Interviewer: The target is an acyl-CoA thioesterase from Actinomycetes: MKGYEYRHVVGIEDTDLLGNVNYVNYVRWQGRAREMCMRDYAPDVAAGFSDGVRLLTVSCQCEYLRELTLFDEVVVRMGLGELGQTQMVMTFEYWRRLPEGEELVATGEQRVACVRAENGHMVPARIPESMRRLMDAVTAGRR

The starting nanobody, numbered sequentially along its chain, is: QVQLQESGGGLVQPGGSLRLSCAASGTDVSINPMGWYRQAPGKERELVASISSFGWTTYAESVEGRFTISRDNVKNTLYLQMNSLKPEDTAMYYCRDYRSNSWGQGTQVTVSS

Here is the predicted structure of the unmutated complex.
């Protein structure tokens, strides 16, 4: 599979009184895409804390281009932006599916850091090998 | 201001190949999602292929395995390689920049014996 894809149908719980998707849900969907990707391609990544390593979200952002409304089918496509020693950036594109094609409705980014507890402090840790393999699989799906 | 210019269309026999080009300015093909659409006479414009900023590709079922979308980041150009062409591929083909929702003027592809 090229990249990772999280599918969601906009429900009433996602929308405000005017029928538009509440902006915070886009960030929630980033989290869903990330966690489902880890479950599907690197289930041992969730157990990476067995080495005392944790994944912390450093930042996330969304740029909203077009509105989503109730019952829109949204596809969130996750890719790799940066892969460093202790941090990585994941990228997100939010697509509305249409009978005749698709429409880009938003973009996003999320920076995560790997940390380890040492002497009561959280310090930077190297990205686990299983997470590097996950990001390689996501990148290899690009063409 | 985004400008998209398609080229490479023409008349081809069934089973033949063409490569379409979309030269872009005012947008960066390497970081903006791009797509190819087509419109046959009397039909709605439909997605043929798209490529995300990070290389995710999507194809219409009718062209899967025959068409390939790609890009040249140095030339800032989007491509559509069309192989094993069929008469039903006859259409005007358009390039799209999804971020700006800009379209090119189109290039005609005609597949006939």
């Amino acid at each position: 599979m090229k990249g990772y894809e999280y599918r969601h149908v906009v429900g009433i719980e996602d929308t405000d009184l005017l029928g538009n998707v509440n902006y915070v849900n886009y960030v929630r969907w980033q989290g869903r895409a990330r966690e489902m990707c880890m479950r599907d391609y690197a289930p041992d990544v969730a157990a990476g804390f067995s080495d005392g390593v944790r994944l912390l979200t450093v930042s996330c952002q969304c740029e909203y281009l077009r509105e989503l409304t109730l019952f829109d089918e949204v596809v969130v496509r996750m890719g790799l932006g940066e892969l460093g020693q202790t941090q990585m950036v994941m990228t997100f594109e939010y697509w509305r599916r249409l009978p005749e094609g698709e429409e880009l409705v938003a973009t996003g980014e999320q920076r995560v850091a790997c940390v380890r507890a040492e002497n009561g402090h959280m310090v930077p840790a190297r990205i686990p090998e299983s997470m590097r393999r996950l990001m390689d699989a996501v990148t290899a799906g690009r063409r | 201001q985004v400008q998209l210019q398609e080229s490479g269309g023409g008349l081809v026999q069934p089973g033949g190949s063409l490569r379409l080009s979309c030269a872009a300015s005012g947008t960066d093909v390497s970081i903006n999602p791009m797509g190819w659409y087509r419109q046959a006479p009397g039909k709605e414009r439909e997605l043929v292929a798209s490529i995300s900023s990070f290389g995710w590709t999507t194809y219409a079922e009718s062209v899967e395995g025959r068409f390939t979308i790609s890009r040249d980041n140095v030339k800032n150009t989007l491509y559509l390689q069309m192989n094993s062409l069929k008469p039903e591929d006859t259409a005007m083909y358009y390039c799209r920049d999804y971020r700006s929702n800009s379209w090119g003027q189109g290039t005609q592809v005609t597949v006939s014996s």

Designer: All the structures and changes in binding here are predictions, not measurements.

Interviewer: Does F54Y+T58S damage binding to the target?

Designer: It does; predicted binding suffers, and the starting design remains the current lead. Phe54, in the binder's CDR2 loop, rests against target Arg77, Met78, Gly79, Glu93 and Arg142, while binder Thr58 only grazes the surface. Tyrosine's extra hydroxyl may fit poorly in that crowded spot, but the variant has no reliable pose, and the two effects aren't separated.

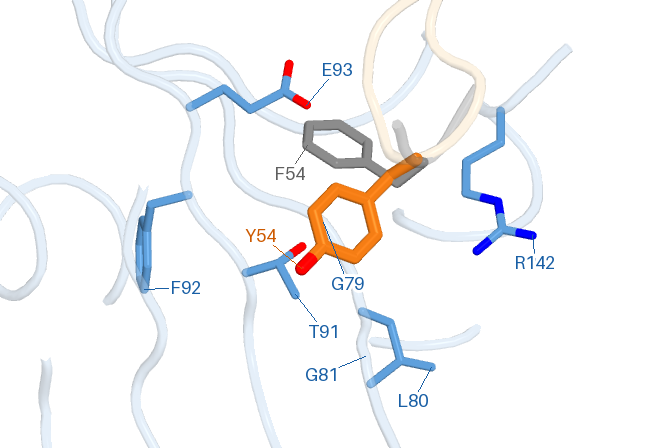
F54Y is overlaid on the earlier pose near target Gly79, Glu93 and Arg142, with the old side chain gray, the new one orange and target residues blue. The close-ups each come from a single predicted structure, whose polar contacts are dashed; the text follows the consensus of the predictions, so the two can differ.

Interviewer: True or false: S53G+W56N+T57A binds about as well as the current lead?

Designer: False; it is predicted to bind better and becomes the current lead. In CDR2, Gly53 gives up serine's side-chain hydrogen bond to target Glu93 but keeps the backbone one. Where binder Trp56 lies across target Lys2 through Glu5 and Arg77, the smaller Asn56 hydrogen-bonds to Arg77 and the Lys2 backbone. Binder Ala57 loses threonine's bond to that lysine. The pose shifts, so a trimmer loop may seat better, though no single substitution can take the credit.

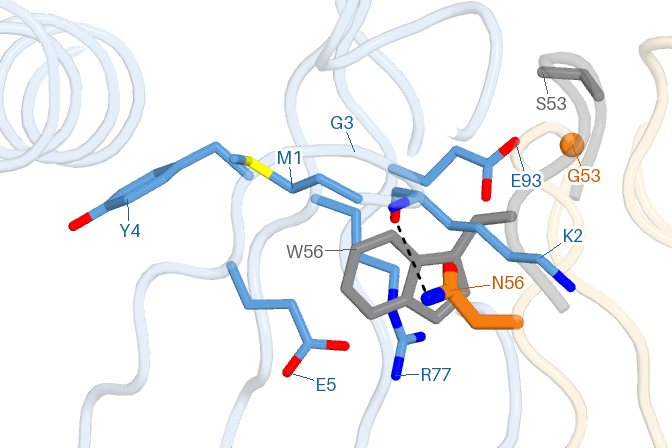
W56N and S53G are shown with target Lys2, Arg77 and Glu93.

Interviewer: With S52Y+Y98V, is binding increased, decreased or unchanged?

Designer: Greatly decreased in the prediction, so neither is kept. In the current lead, Ser52 of CDR2 and Tyr98 of CDR3 both touch target Trp95, and Tyr98 also meets target Leu104. Tyrosine could crowd the first site and valine leave a gap at the second, but there is no dependable pose to confirm either.

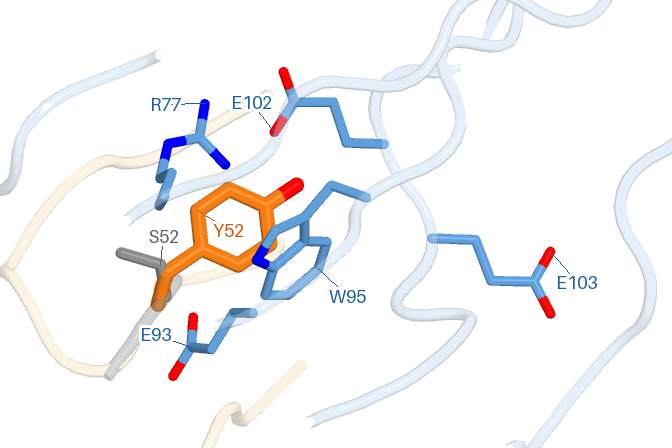
S52Y is overlaid on the earlier pose beside target Glu93, Trp95 and Glu102.

Interviewer: Does Y59K harm binding?

Designer: It does; computed binding suffers badly, and Tyr59 stays. This CDR2 residue only brushes target Glu100 and Gly101, and the variant can't be placed with confidence. The contacts don't explain so large a loss, especially as lysine might seem suited to an acidic neighbor.

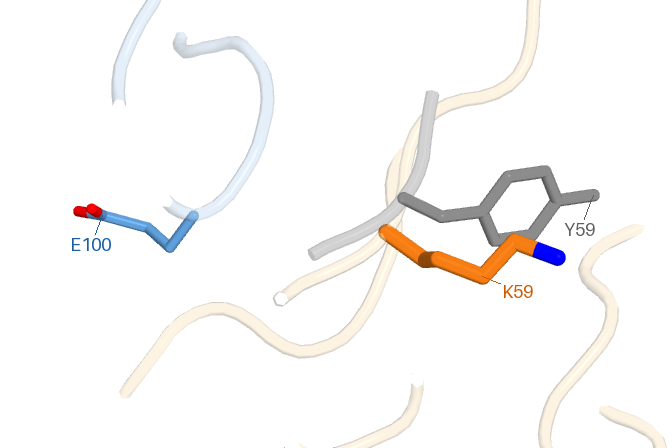
Y59K is shown with target Glu100.

Interviewer: Suppose I claim that G53D and the current lead bind about equally. True or false?

Designer: False; the variant is expected to bind far worse and is dropped. Binder Gly53 brings its backbone close enough to hydrogen-bond with target Glu93. The new pose is uncertain, but aspartate would add both bulk and a negative charge beside that glutamate, so crowding or repulsion is plausible.

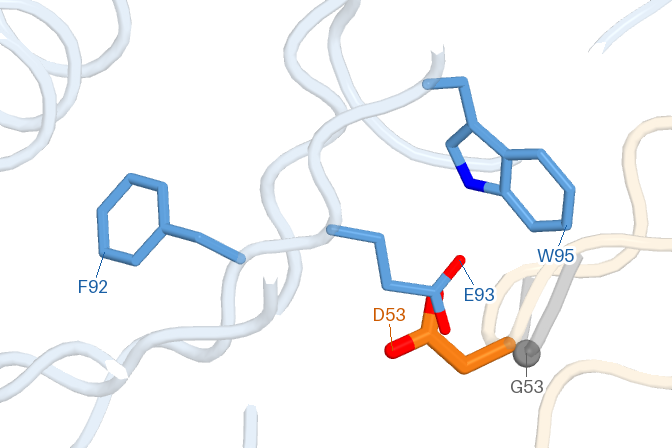
G53D is overlaid on the earlier pose near target Phe92, Glu93 and Trp95.

Interviewer: How would you classify the effect of S52P+Y59R+Y98R?

Designer: As a large decrease in predicted binding, so the current lead stands. Proline could distort CDR2 where Ser52 meets target Trp95, and arginine puts a charge where binder Tyr98 covers target Trp95 and Leu104. The binder's peripheral Tyr59 is also replaced again. Without a trustworthy pose, I can't apportion the loss.

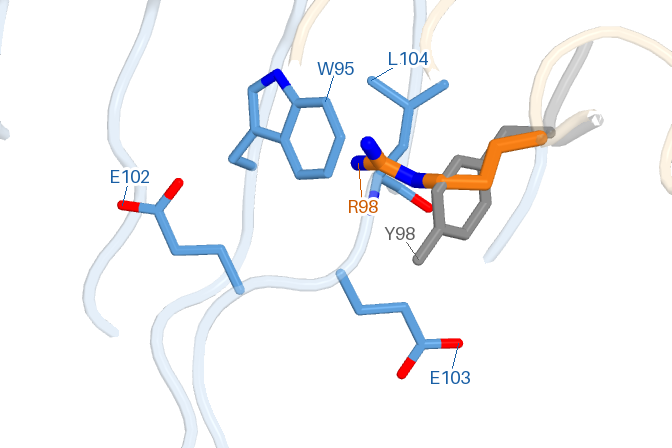
Y98R is overlaid on the earlier pose near target Trp95, Glu103 and Leu104.

Interviewer: Is P33N damaging to binding?

Designer: It is; modelled binding falls sharply, and Pro33 is retained. This CDR1 proline nestles against target Glu93, Trp95 and Leu104. Asparagine is more polar and more flexible, so it probably sacrifices nonpolar packing, loop shape or both. No clear pose emerges for it.

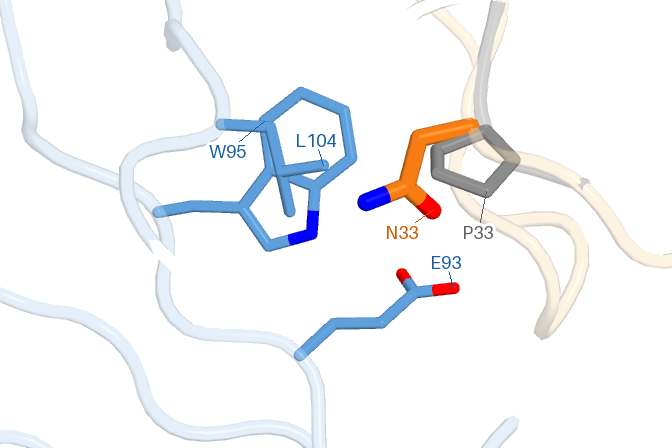
P33N is overlaid on the earlier pose beside target Glu93, Trp95 and Leu104.

Interviewer: True or false: S50E+T58S leaves binding about where it is?

Designer: False; predicted binding improves, and this becomes the current lead. In CDR2, Ser50 touches target Trp95 and bonds to the backbone of target Glu102. Glu50 keeps the tryptophan contact, bonds instead to the backbone of target Leu104, and forms a salt bridge with target Arg66. Binder Ser58 preserves threonine's hydrogen bond to the Glu102 backbone, with less packing.

The pose also moves. Binder Tyr98 gains target Leu65, while binder Pro33 and Asn56 lose target Trp95 and Arg77, respectively. This comparison alone can't say which substitution helps.

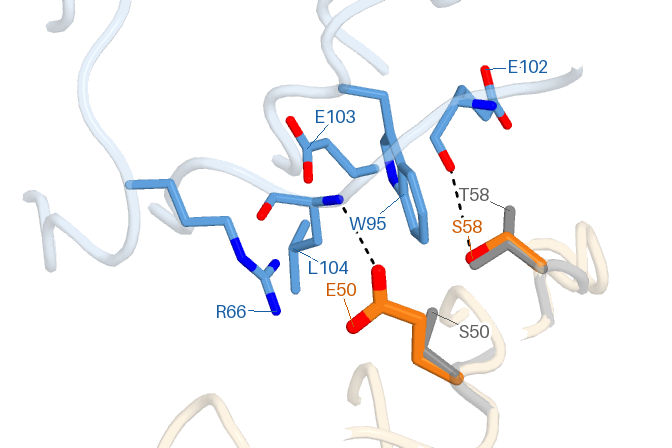
S50E and T58S are shown near target Arg66, Trp95 and Glu102, with the old binder laid onto the new pose.

Interviewer: Does S30D+R99T raise binding, lower it or leave it alone?

Designer: It lowers predicted binding and isn't carried forward. Position 30 in CDR1 only skims target Arg142, as either serine or aspartate. Arg99 in CDR3 lies against target Thr91 and Glu109 and bonds to the backbone of target Gly108, whereas threonine makes no lasting contact. Losing arginine's reach is the likelier cause, though it isn't isolated.

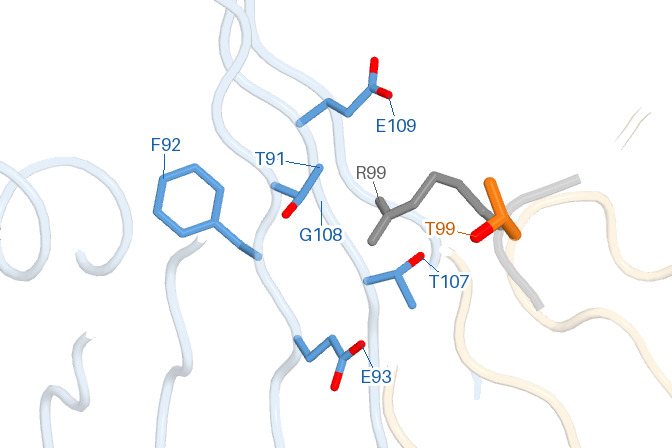
R99T is shown with target Thr91, Gly108 and Glu109.

Interviewer: Does Y98W weaken binding?

Designer: It does, severely, according to the prediction, so Tyr98 stays. In the current lead this binder residue sits against target Leu65 and Leu104. Tryptophan generally suits leucine neighbors, but here it yields no convincing pose. I infer that its larger ring system doesn't fit, and that being aromatic isn't enough.

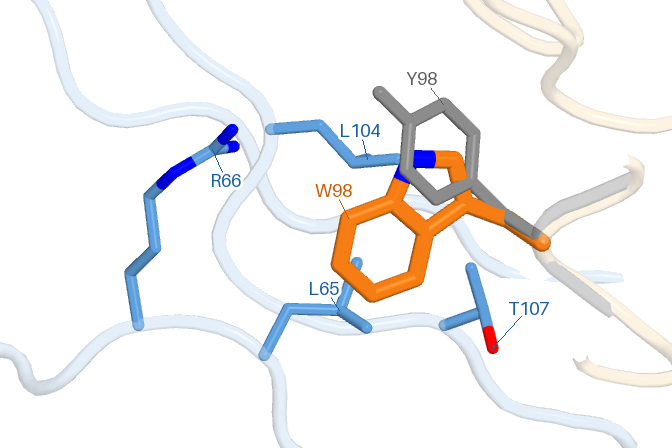
Y98W is overlaid on the earlier pose near target Leu65, Arg66 and Leu104.

Interviewer: S52Y by itself binds about as well as the current lead. True or false?

Designer: False; its computed binding is far worse, and Ser52 remains. This time the loss belongs to a single substitution. The binder's small serine already touches target Trp95, so a tyrosine ring probably has no room, although the variant's placement is unresolved.

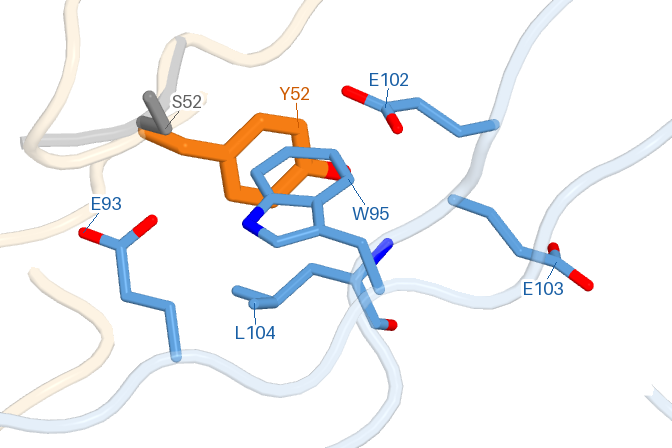
S52Y is overlaid on the earlier pose beside target Glu93, Trp95 and Leu104.

Interviewer: Increased, decreased or unchanged for I31L+G53S+R96L?

Designer: Predicted binding is much decreased, and all three are discarded. Ile31 in CDR1 contacts target Gly81 and Arg142, the backbone of binder Gly53 bonds to target Glu93 and Arg142, and Arg96 in CDR3 hardly reaches target Leu65. Reshaping position 31 and restoring serine at 53 might disturb the fit around Arg142, but no reliable pose singles out a cause.

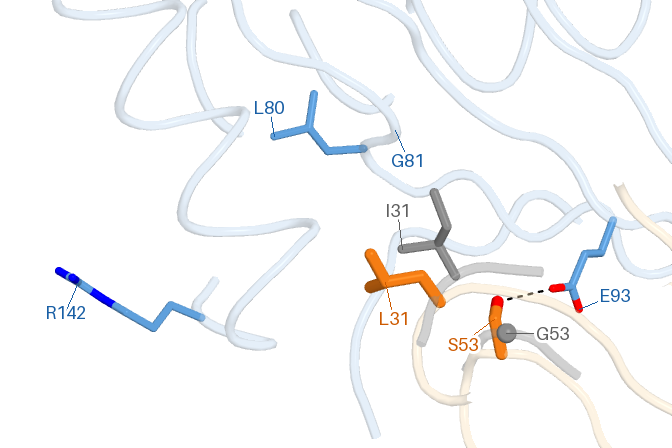
G53S and I31L are shown with target Gly81, Glu93 and Arg142.

Interviewer: Does binding suffer with S52V+F54M+Y98Q?

Designer: It does, heavily, as modelled, and the current lead is unchanged. Methionine removes the flat ring that binder Phe54 spreads over the patch around target Arg77 and Gly79. Glutamine removes another ring from beside target Leu65 and Leu104, and valine adds a branch next to target Trp95. Any of these could contribute, and the pose is uncertain.

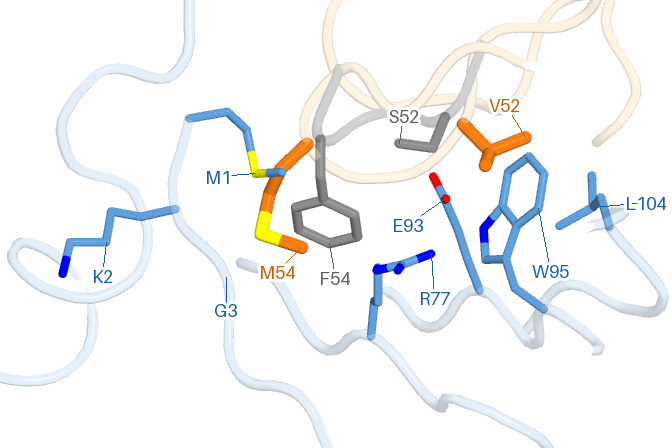
F54M and S52V are overlaid on the earlier pose near target Lys2, Arg77 and Trp95.

Interviewer: Is it true that G53P+F54V+R99Y roughly matches the current lead?

Designer: No; it is predicted to bind far worse and is set aside. Proline at binder position 53 lacks the backbone hydrogen that glycine can donate to target Glu93. Valine offers less surface than the binder's Phe54, and tyrosine removes the positive charge near target Glu109. These are only candidate reasons, since the variant has no credible pose.

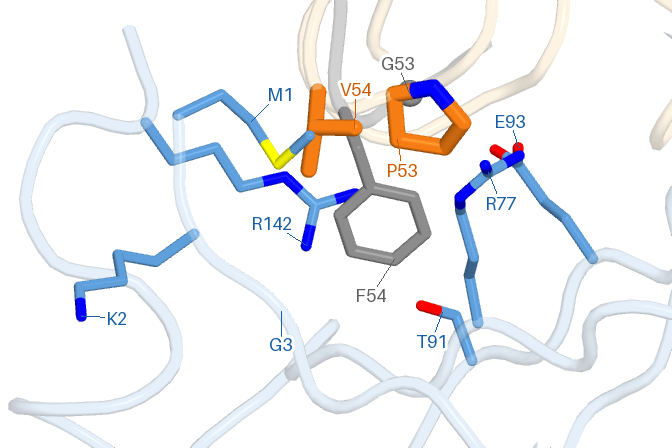
F54V and G53P are overlaid on the earlier pose near target Arg77, Glu93 and Arg142.

Interviewer: How do you classify S30L+S52T+R96K?

Designer: As a steep decrease in expected binding, so none is kept. Binder Ser30 and Arg96 make only glancing contact, while Ser52 sits against target Trp95. Threonine's extra methyl may be too much there, consistent with the other variants that enlarge position 52. Still, the pose is unresolved, and the other two substitutions may matter.

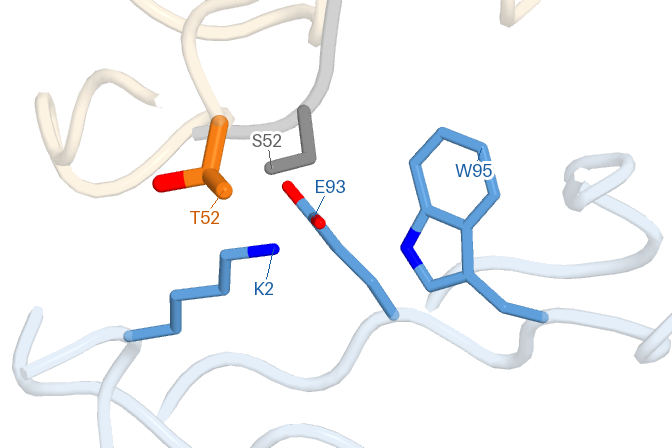
S52T is shown with target Lys2, Glu93 and Trp95.

Interviewer: Does E50S damage binding?

Designer: It doesn't; predicted binding improves greatly, making this the current lead. Binder position 50 gives up its links to target Arg66 and Leu104, stays against target Trp95, and regains its bond to the backbone of target Glu102. As the pose shifts, binder Pro33 returns to Trp95, and framework residues Tyr37 and Leu47 engage target Glu103, although CDR3 loses contacts with target Leu65 and Gly108.

Serine seems to allow a fit worth more than the salt bridge. With position 50 restored, T58S is all that separates this variant from the S53G+W56N+T57A design, so the gain over that design traces to Ser58.

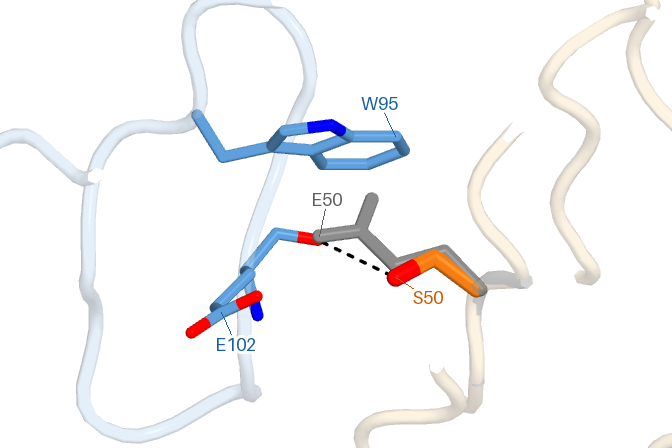
E50S is shown near target Trp95 and Glu102, with the old binder laid onto the new pose.

Interviewer: Which design comes out best overall?

Designer: That last variant, which carries S53G+W56N+T57A+T58S and is predicted to bind far better than the start, with a confidently modelled interface. Its sequence is: QVQLQESGGGLVQPGGSLRLSCAASGTDVSINPMGWYRQAPGKERELVASISGFGNASYAESVEGRFTISRDNVKNTLYLQMNSLKPEDTAMYYCRDYRSNSWGQGTQVTVSS

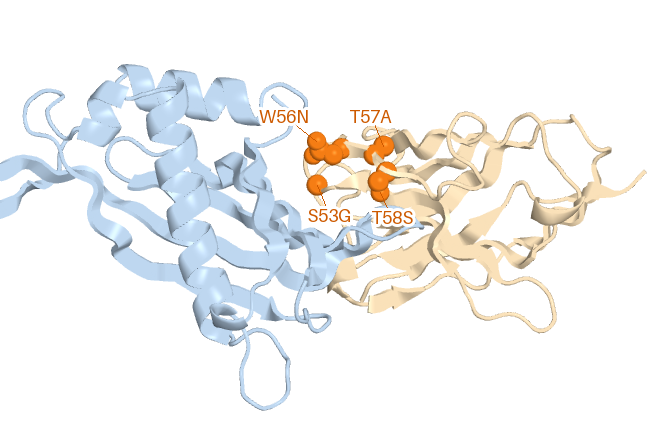
The whole final complex is shown with the target pale blue, the binder pale orange and the side chains that differ from the start as orange spheres.

Interviewer: What does this target want from a binder?

Designer: The predictions favor a compact CDR2 around one broad aromatic contact, Phe54, on the patch spanning target Arg77 to Gly79. Beside it, binder Gly53 offers its backbone to target Glu93 and Arg142, and binder Asn56 bonds to target Lys2 and Arg77. Small serines suit binder positions 50, 52 and 58, around target Trp95 and the Glu102 backbone.

The rings of binder Pro33 and Tyr98 cover target Trp95 and Leu104, and the long binder Arg99 reaches target Thr107. The binder's Tyr37, Leu47 and Arg96 meet target Glu103 through a hydrogen bond, packing and a salt bridge, respectively.

The single substitutions argue against glutamate at binder position 50, a bulky ring at 52, aspartate at 53, asparagine at 33, tryptophan at 98 and, for unclear reasons, lysine at 59. Overall, the predictions favor close fit and backbone hydrogen bonds over added bulk or charge.